The target is a bacterial DsrE family protein: MKADLVAIVIRDPNNYWEGLRSGLGLGLEMIGAHVFVLGEVNMPEDRVEGYKENLEFLKDELEGNHYTDTQVNVDKWGFFEHMSVEDMAKKLPEYDVVIPF

The starting binder is a nanobody: EVQLLESGGGEVQPGGSLRLSCAASGFTFGIGLMSWYRQAPGKQREWVSIINRRGKTRYAESVKGRFTISRDNAKNTLYLQMSSLRAEDTAVYYCARVVLDDDDDDDPTLKIYWGQGTLVTVKP

The site is mostly helical. Target Trp17, Leu20, Leu24, Leu28, Tyr51, Phe57, Leu58 and Leu62, with Met30 in a loop, offer nonpolar surface, while Arg21, Arg47, Glu29, Glu61 and Glu63 supply charge. Numbering is sequential along each chain and follows no antibody scheme. All complexes and binding outcomes here are computed, not measured. Each candidate is built on and compared with the template, the best design so far.

The first candidate is N52V/L110N. In CDR2, Asn52 hydrogen-bonds to the backbone of target Glu29 and touches Met30; in CDR3, Leu110 lies against target Leu24, Leu28, Asn54 and Phe57. The predicted verdict is worsened binding. No reliable complex emerges, perhaps because asparagine is too polar for the patch that leucine covered.

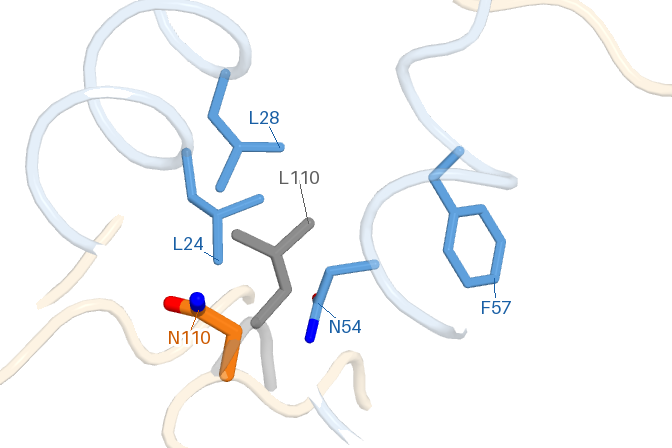
L110N near target Leu24, Leu28, Asn54 and Phe57, with the old side chain gray, the new one orange and target residues blue. These views use one predicted model apiece and draw its polar contacts as dashes; the description keeps to bonds found in a majority of the models.

N52W/D105N changes Asn52 again, along with CDR3 Asp105, which grazes target Arg21. For modelled binding, the pair is harmful. The binder's placement is uncertain; tryptophan may be too bulky where asparagine met the target backbone.

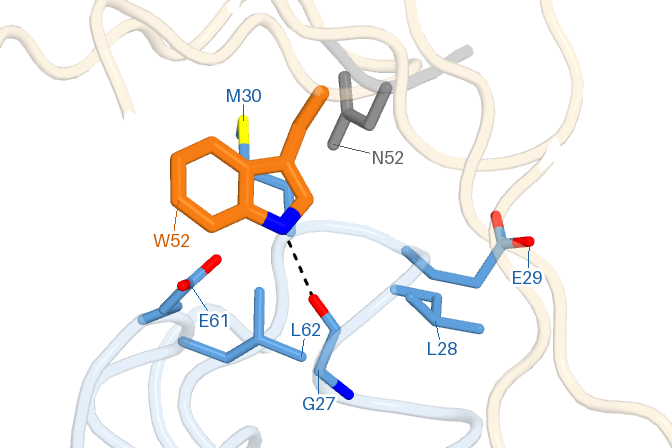
N52W near target Leu28, Glu29 and Met30.

R58K/D107Y replaces CDR2 Arg58, which contacts target Met30, Glu61 and Glu63, and CDR3 Asp107, which rests on target Arg47. Predicted binding under these swaps is improved, and both enter the template. Lys58 loses the Met30 contact but keeps the hydrogen bond to the Glu61 backbone and the salt bridge with Glu63. Tyr107 spreads over target Trp17, Pro44 and Arg47, and its backbone hydrogen-bonds to Tyr51. This wider coverage plausibly helps, although neither swap is tested alone.

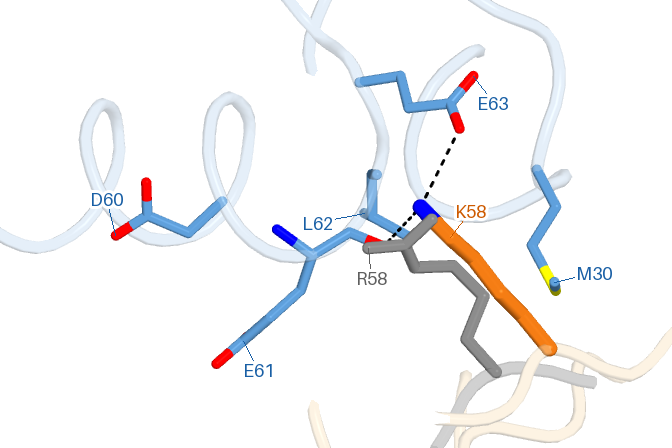
R58K near target Met30, Glu61 and Glu63.

P108L/L110M alters CDR3 Pro108, seated against target Trp17, Arg21 and Leu24, and Leu110, which now also reaches target Leu58. The change is computed to be strongly destabilizing for binding. No dependable pose results, suggesting that the loop needs proline's rigidity, leucine's branched shape, or both.

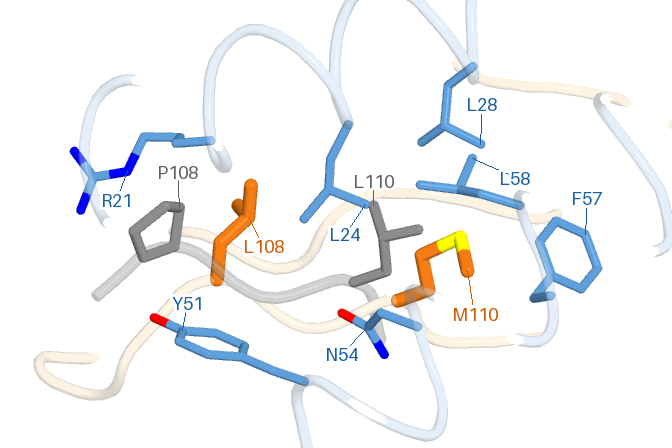
P108L/L110M near target Arg21, Leu24, Tyr51 and Phe57.

I50F/K58H/L110Q changes CDR2 Ile50, which touches target Met30 and Leu62, along with the salt-bridging Lys58 and Leu110 on its nonpolar patch. The predicted verdict is much weaker binding. Contacts cannot be assigned, but crowding at 50, lost charge at 58 and polarity at 110 could each contribute.

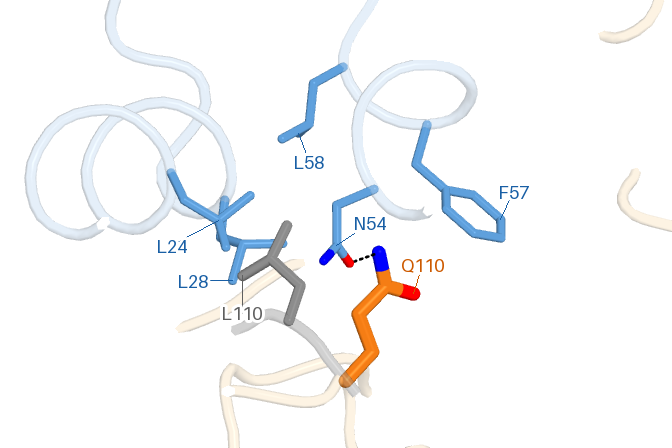
L110Q near target Leu24, Leu28, Phe57 and Leu58.

N52G/D102L/T109Y removes the Asn52 side chain and changes two CDR3 residues: Asp102, salt-bridged to target Arg21, and Thr109, against target Tyr51. For predicted binding, the set is inconsequential, and the template stays. Leu102 rests on Arg21, Gly52 and Tyr109 make only glancing contact, and binder Tyr37 and Tyr107 lose hydrogen bonds. The contacts do not explain why binding holds.

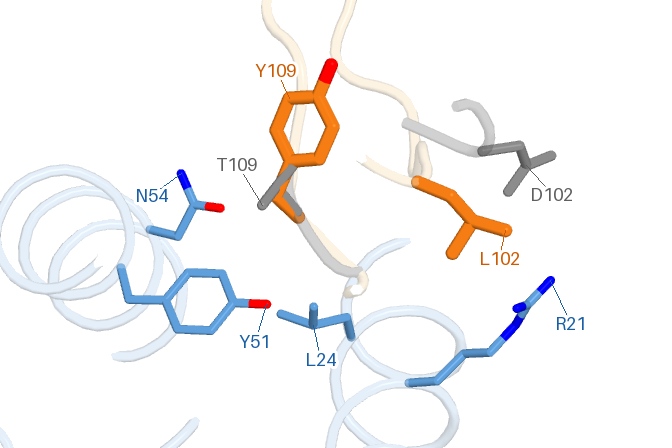
T109Y/D102L near target Arg21, Leu24, Tyr51 and Asn54.

L33A/V98I/I112F involves CDR1 Leu33, on target Leu28, Met30 and Leu62; CDR3 Val98, on target Leu28 and Phe57; and CDR3 Ile112, which has no steady partner. Modelled binding is improved, and all three swaps are carried forward. Ala33 scarcely reaches Leu28, Ile98 keeps valine's partners, and Phe112 meets Phe57. Fuller packing around target Phe57 may outweigh the contacts surrendered in CDR1.

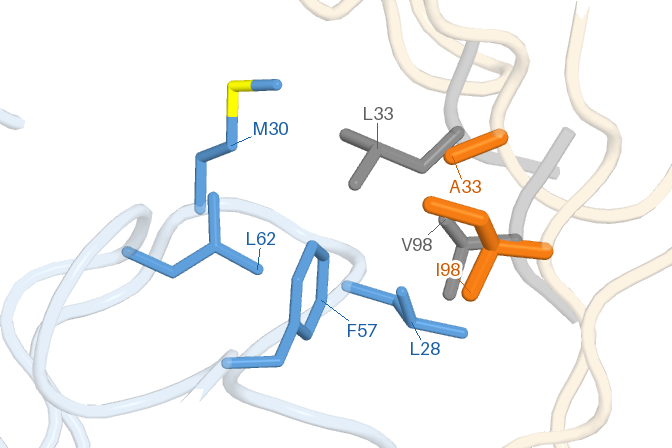
V98I/L33A near target Leu28, Met30, Phe57 and Leu62.

I98V/D102L/F112I reverts two residues touching target Phe57 and replaces the aspartate paired with target Arg21. The change is predicted to be strongly destabilizing. Val98 retains its partners, but Ile112 only brushes target Asn54 and Leu102 has no lasting contact. Since D102L appeared earlier in a neutral candidate, poorer packing at Phe57 seems the likelier cause.

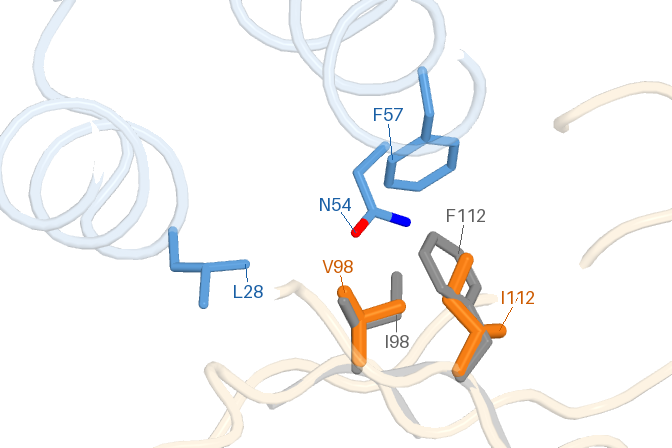
I98V/F112I near target Leu28, Asn54 and Phe57.

I98L/F112Q changes the same two neighbors of target Phe57. The computed verdict is greatly worsened binding. Leu98 still touches Leu28 and Phe57, whereas Gln112 hardly reaches Phe57. This again suggests that the ring at 112 matters, though shape at 98 may too.

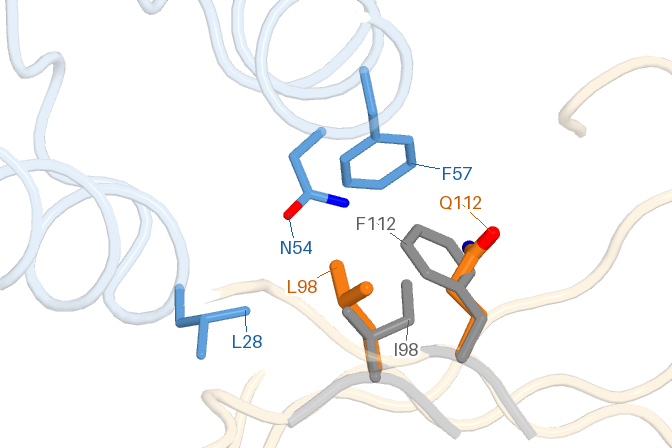
I98L/F112Q near target Leu28, Asn54 and Phe57.

D102S/L110Q replaces the acid facing target Arg21 and the leucine among target Leu24, Leu28 and Phe57. For expected binding, the pair is very harmful. The model finds no convincing complex, consistent with losing a salt bridge and nonpolar packing together.

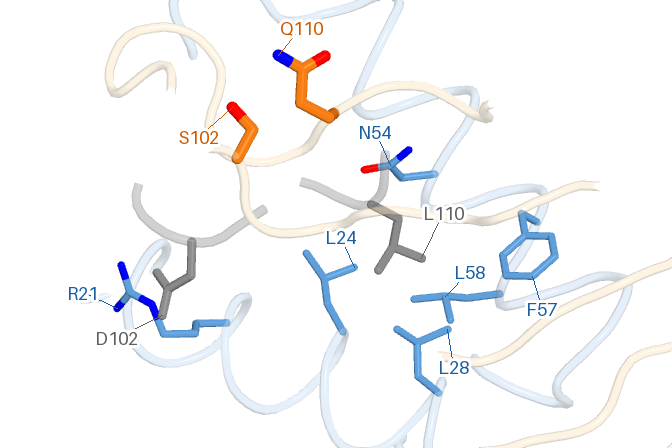
L110Q/D102S laid onto the earlier design's pose, near target Arg21, Leu24, Leu28 and Phe57.

R54L/L100D changes CDR2 Arg54, salt-bridged to target Glu29, and CDR3 Leu100, on target Leu24. Predicted binding under these swaps is impaired. Leu54 only grazes Glu29, Asp100 finds no steady partner, and binder Asp102 loses its salt bridge. Both swaps look mismatched, removing positive charge beside an acid and adding charge beside a leucine.

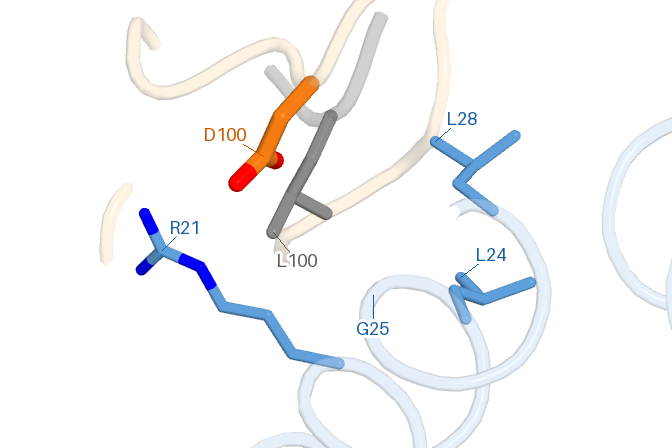
L100D near target Arg21, Leu24, Gly25 and Leu28.

L100I/P108L/F112M alters residues that touch, respectively, target Leu24, Trp17 with Arg21, and Phe57. The change is modelled as strongly destabilizing. The binder cannot be placed reliably, so nonpolar character alone appears insufficient. Both candidates containing P108L fare badly, although neither isolates it.

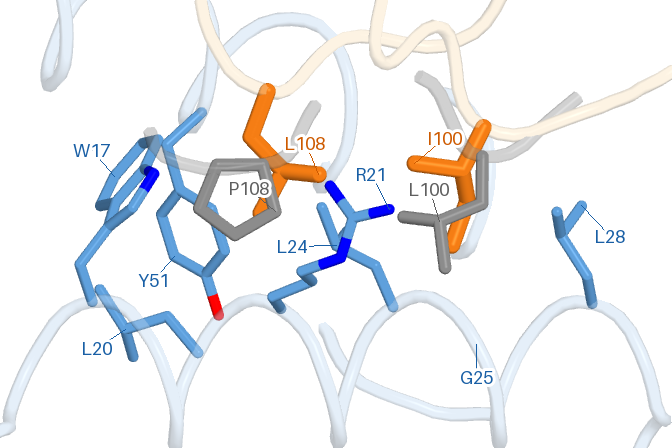
P108L/L100I near target Trp17, Arg21, Leu24 and Tyr51.

T109F/K111Y replaces Thr109, on target Tyr51, and CDR3 Lys111, which makes no consistent contact. The predicted verdict is improved binding, and both swaps join the template. Phe109 covers target Gly50, Tyr51 and Asn54, while Tyr111 still lacks a partner and binder Tyr107 loses its backbone hydrogen bond. Broader packing by Phe109 is the visible explanation, but Tyr111 could act indirectly. Tyrosine at 109 made only light contact in an earlier background, so a ring alone may not suffice.

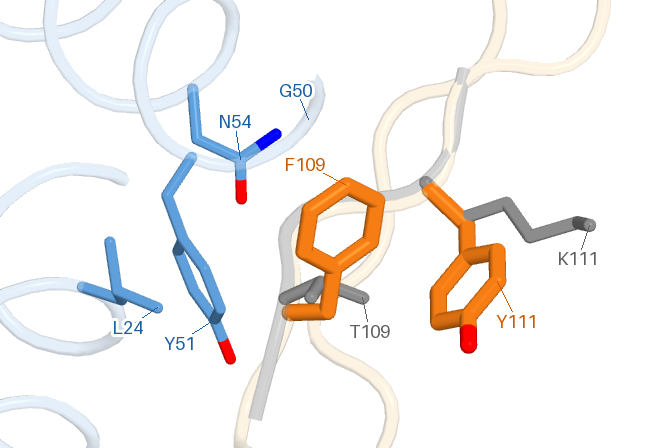
T109F/K111Y near target Leu24, Gly50, Tyr51 and Asn54.

I98Y/F109L changes Ile98, beside target Phe57, and the ring spanning target Gly50, Tyr51 and Asn54. For computed binding, the pair is very harmful. Tyr98 touches Leu28 and Phe57, Leu109 keeps only Tyr51, and binder Leu110 loses target Leu28 and Leu58. Leucine covers less of the helix, and tyrosine may displace neighboring packing.

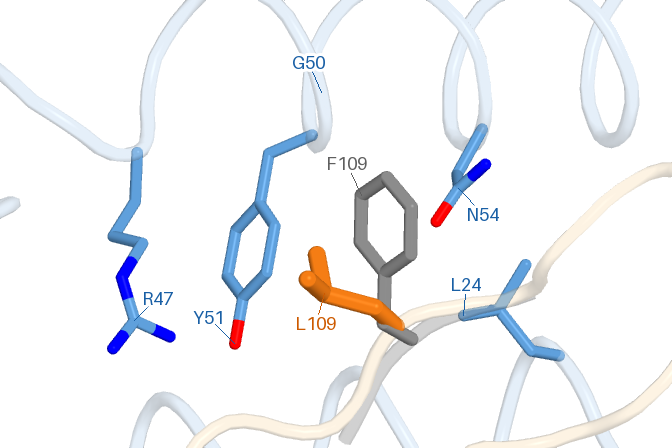
F109L near target Gly50, Tyr51 and Asn54.

N52I/F109N replaces that same ring and Asn52, which now hydrogen-bonds to the backbone of target Leu28 and Glu29. Predicted binding is severely impaired. Ile52 touches Glu29 and Met30 without those bonds, and Asn109 merely skims the target. Lost hydrogen bonding and lost packing could both be responsible.

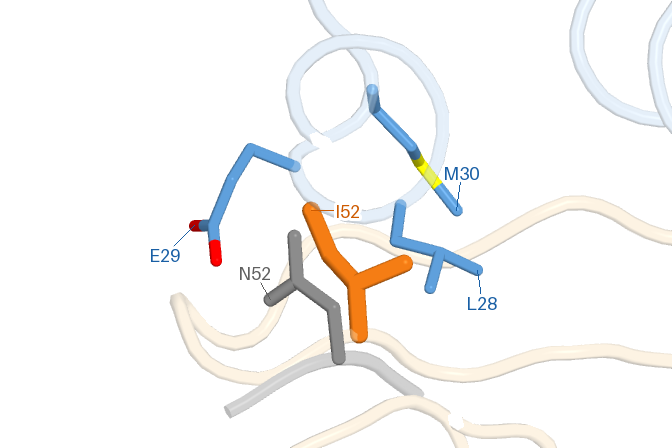
N52I near target Leu28, Glu29 and Met30.

I51V/D102P/L110K changes CDR2 Ile51 and CDR3 Asp102, in light contact with target Met30 and Arg21 respectively, and Leu110 on its nonpolar patch. The change is expected to destabilize binding greatly. The Pro102 backbone hydrogen-bonds to Arg21, but Val51 and Lys110 have no steady contact, and binder Tyr107 and Pro108 leave target Trp17. The cost of burying lysine's charge may shift the loop.

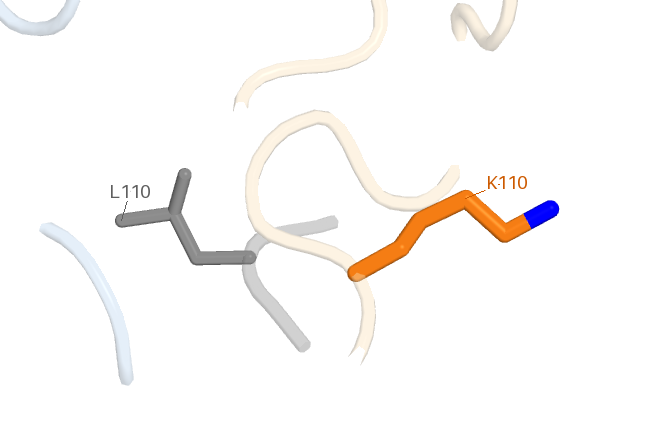
L110K, with the old binder laid onto the new pose and no target residue near enough to draw.

K56N/L110F replaces CDR2 Lys56, on target Met30, and Leu110, on target Leu24, Leu28, Asn54, Phe57 and Leu58. The modelled verdict is worsened binding. Phe110 keeps all of leucine's partners, while Asn56 only brushes Glu29 and Met30. Reduced packing on Met30 may be the cause, or the larger ring may fit less comfortably.

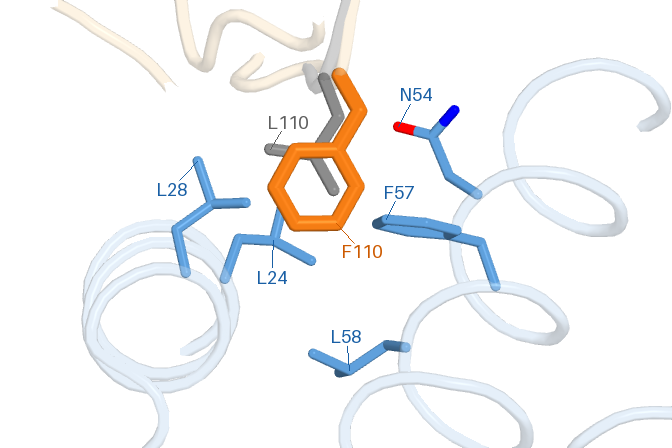
L110F near target Leu24, Leu28, Asn54, Phe57 and Leu58.

The best design overall carries L33A/R58K/V98I/D107Y/T109F/K111Y/I112F. Its interface is confidently modelled, and it is predicted to bind far better than the starting nanobody.

Its sequence is: EVQLLESGGGEVQPGGSLRLSCAASGFTFGIGAMSWYRQAPGKQREWVSIINRRGKTKYAESVKGRFTISRDNAKNTLYLQMSSLRAEDTAVYYCARIVLDDDDDDYPFLYFYWGQGTLVTVKP

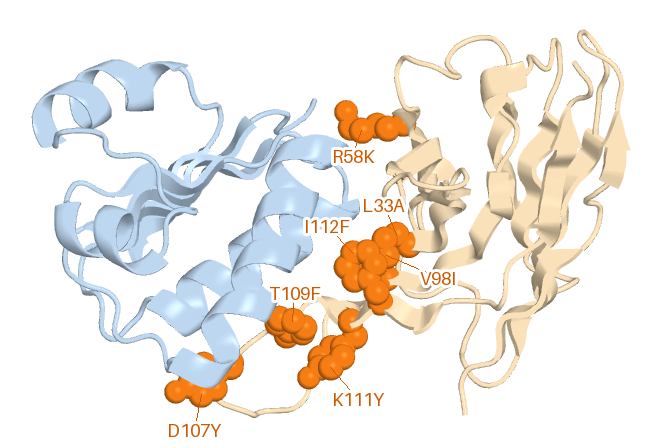
The final complex, with the target pale blue, the binder pale orange and side chains that differ from the start as orange spheres.

The predictions favor a CDR3 that covers the target helices with closely fitting nonpolar side chains. Leucine suits position 110, among target Leu24, Leu28, Phe57 and Leu58: every candidate replacing it fares worse, though each carries other swaps. Around it, the favored residues are Tyr107 and Pro108 against target Trp17, Phe109 over target Tyr51, Leu100 on target Leu24, and Ile98 and Phe112 at target Phe57. In CDR2, the predictions favor polar complementarity, with Asn52 bonding to the target backbone and Arg53, Arg54 and Lys58 facing target Glu29 and Glu63, while Ile50 and Lys56 cover target Met30. They disfavor polar or charged residues at binder positions 100, 110 and 112, leucine in place of Pro108, smaller replacements for Phe109 or Phe112, and branched or bulky nonpolar residues at 52.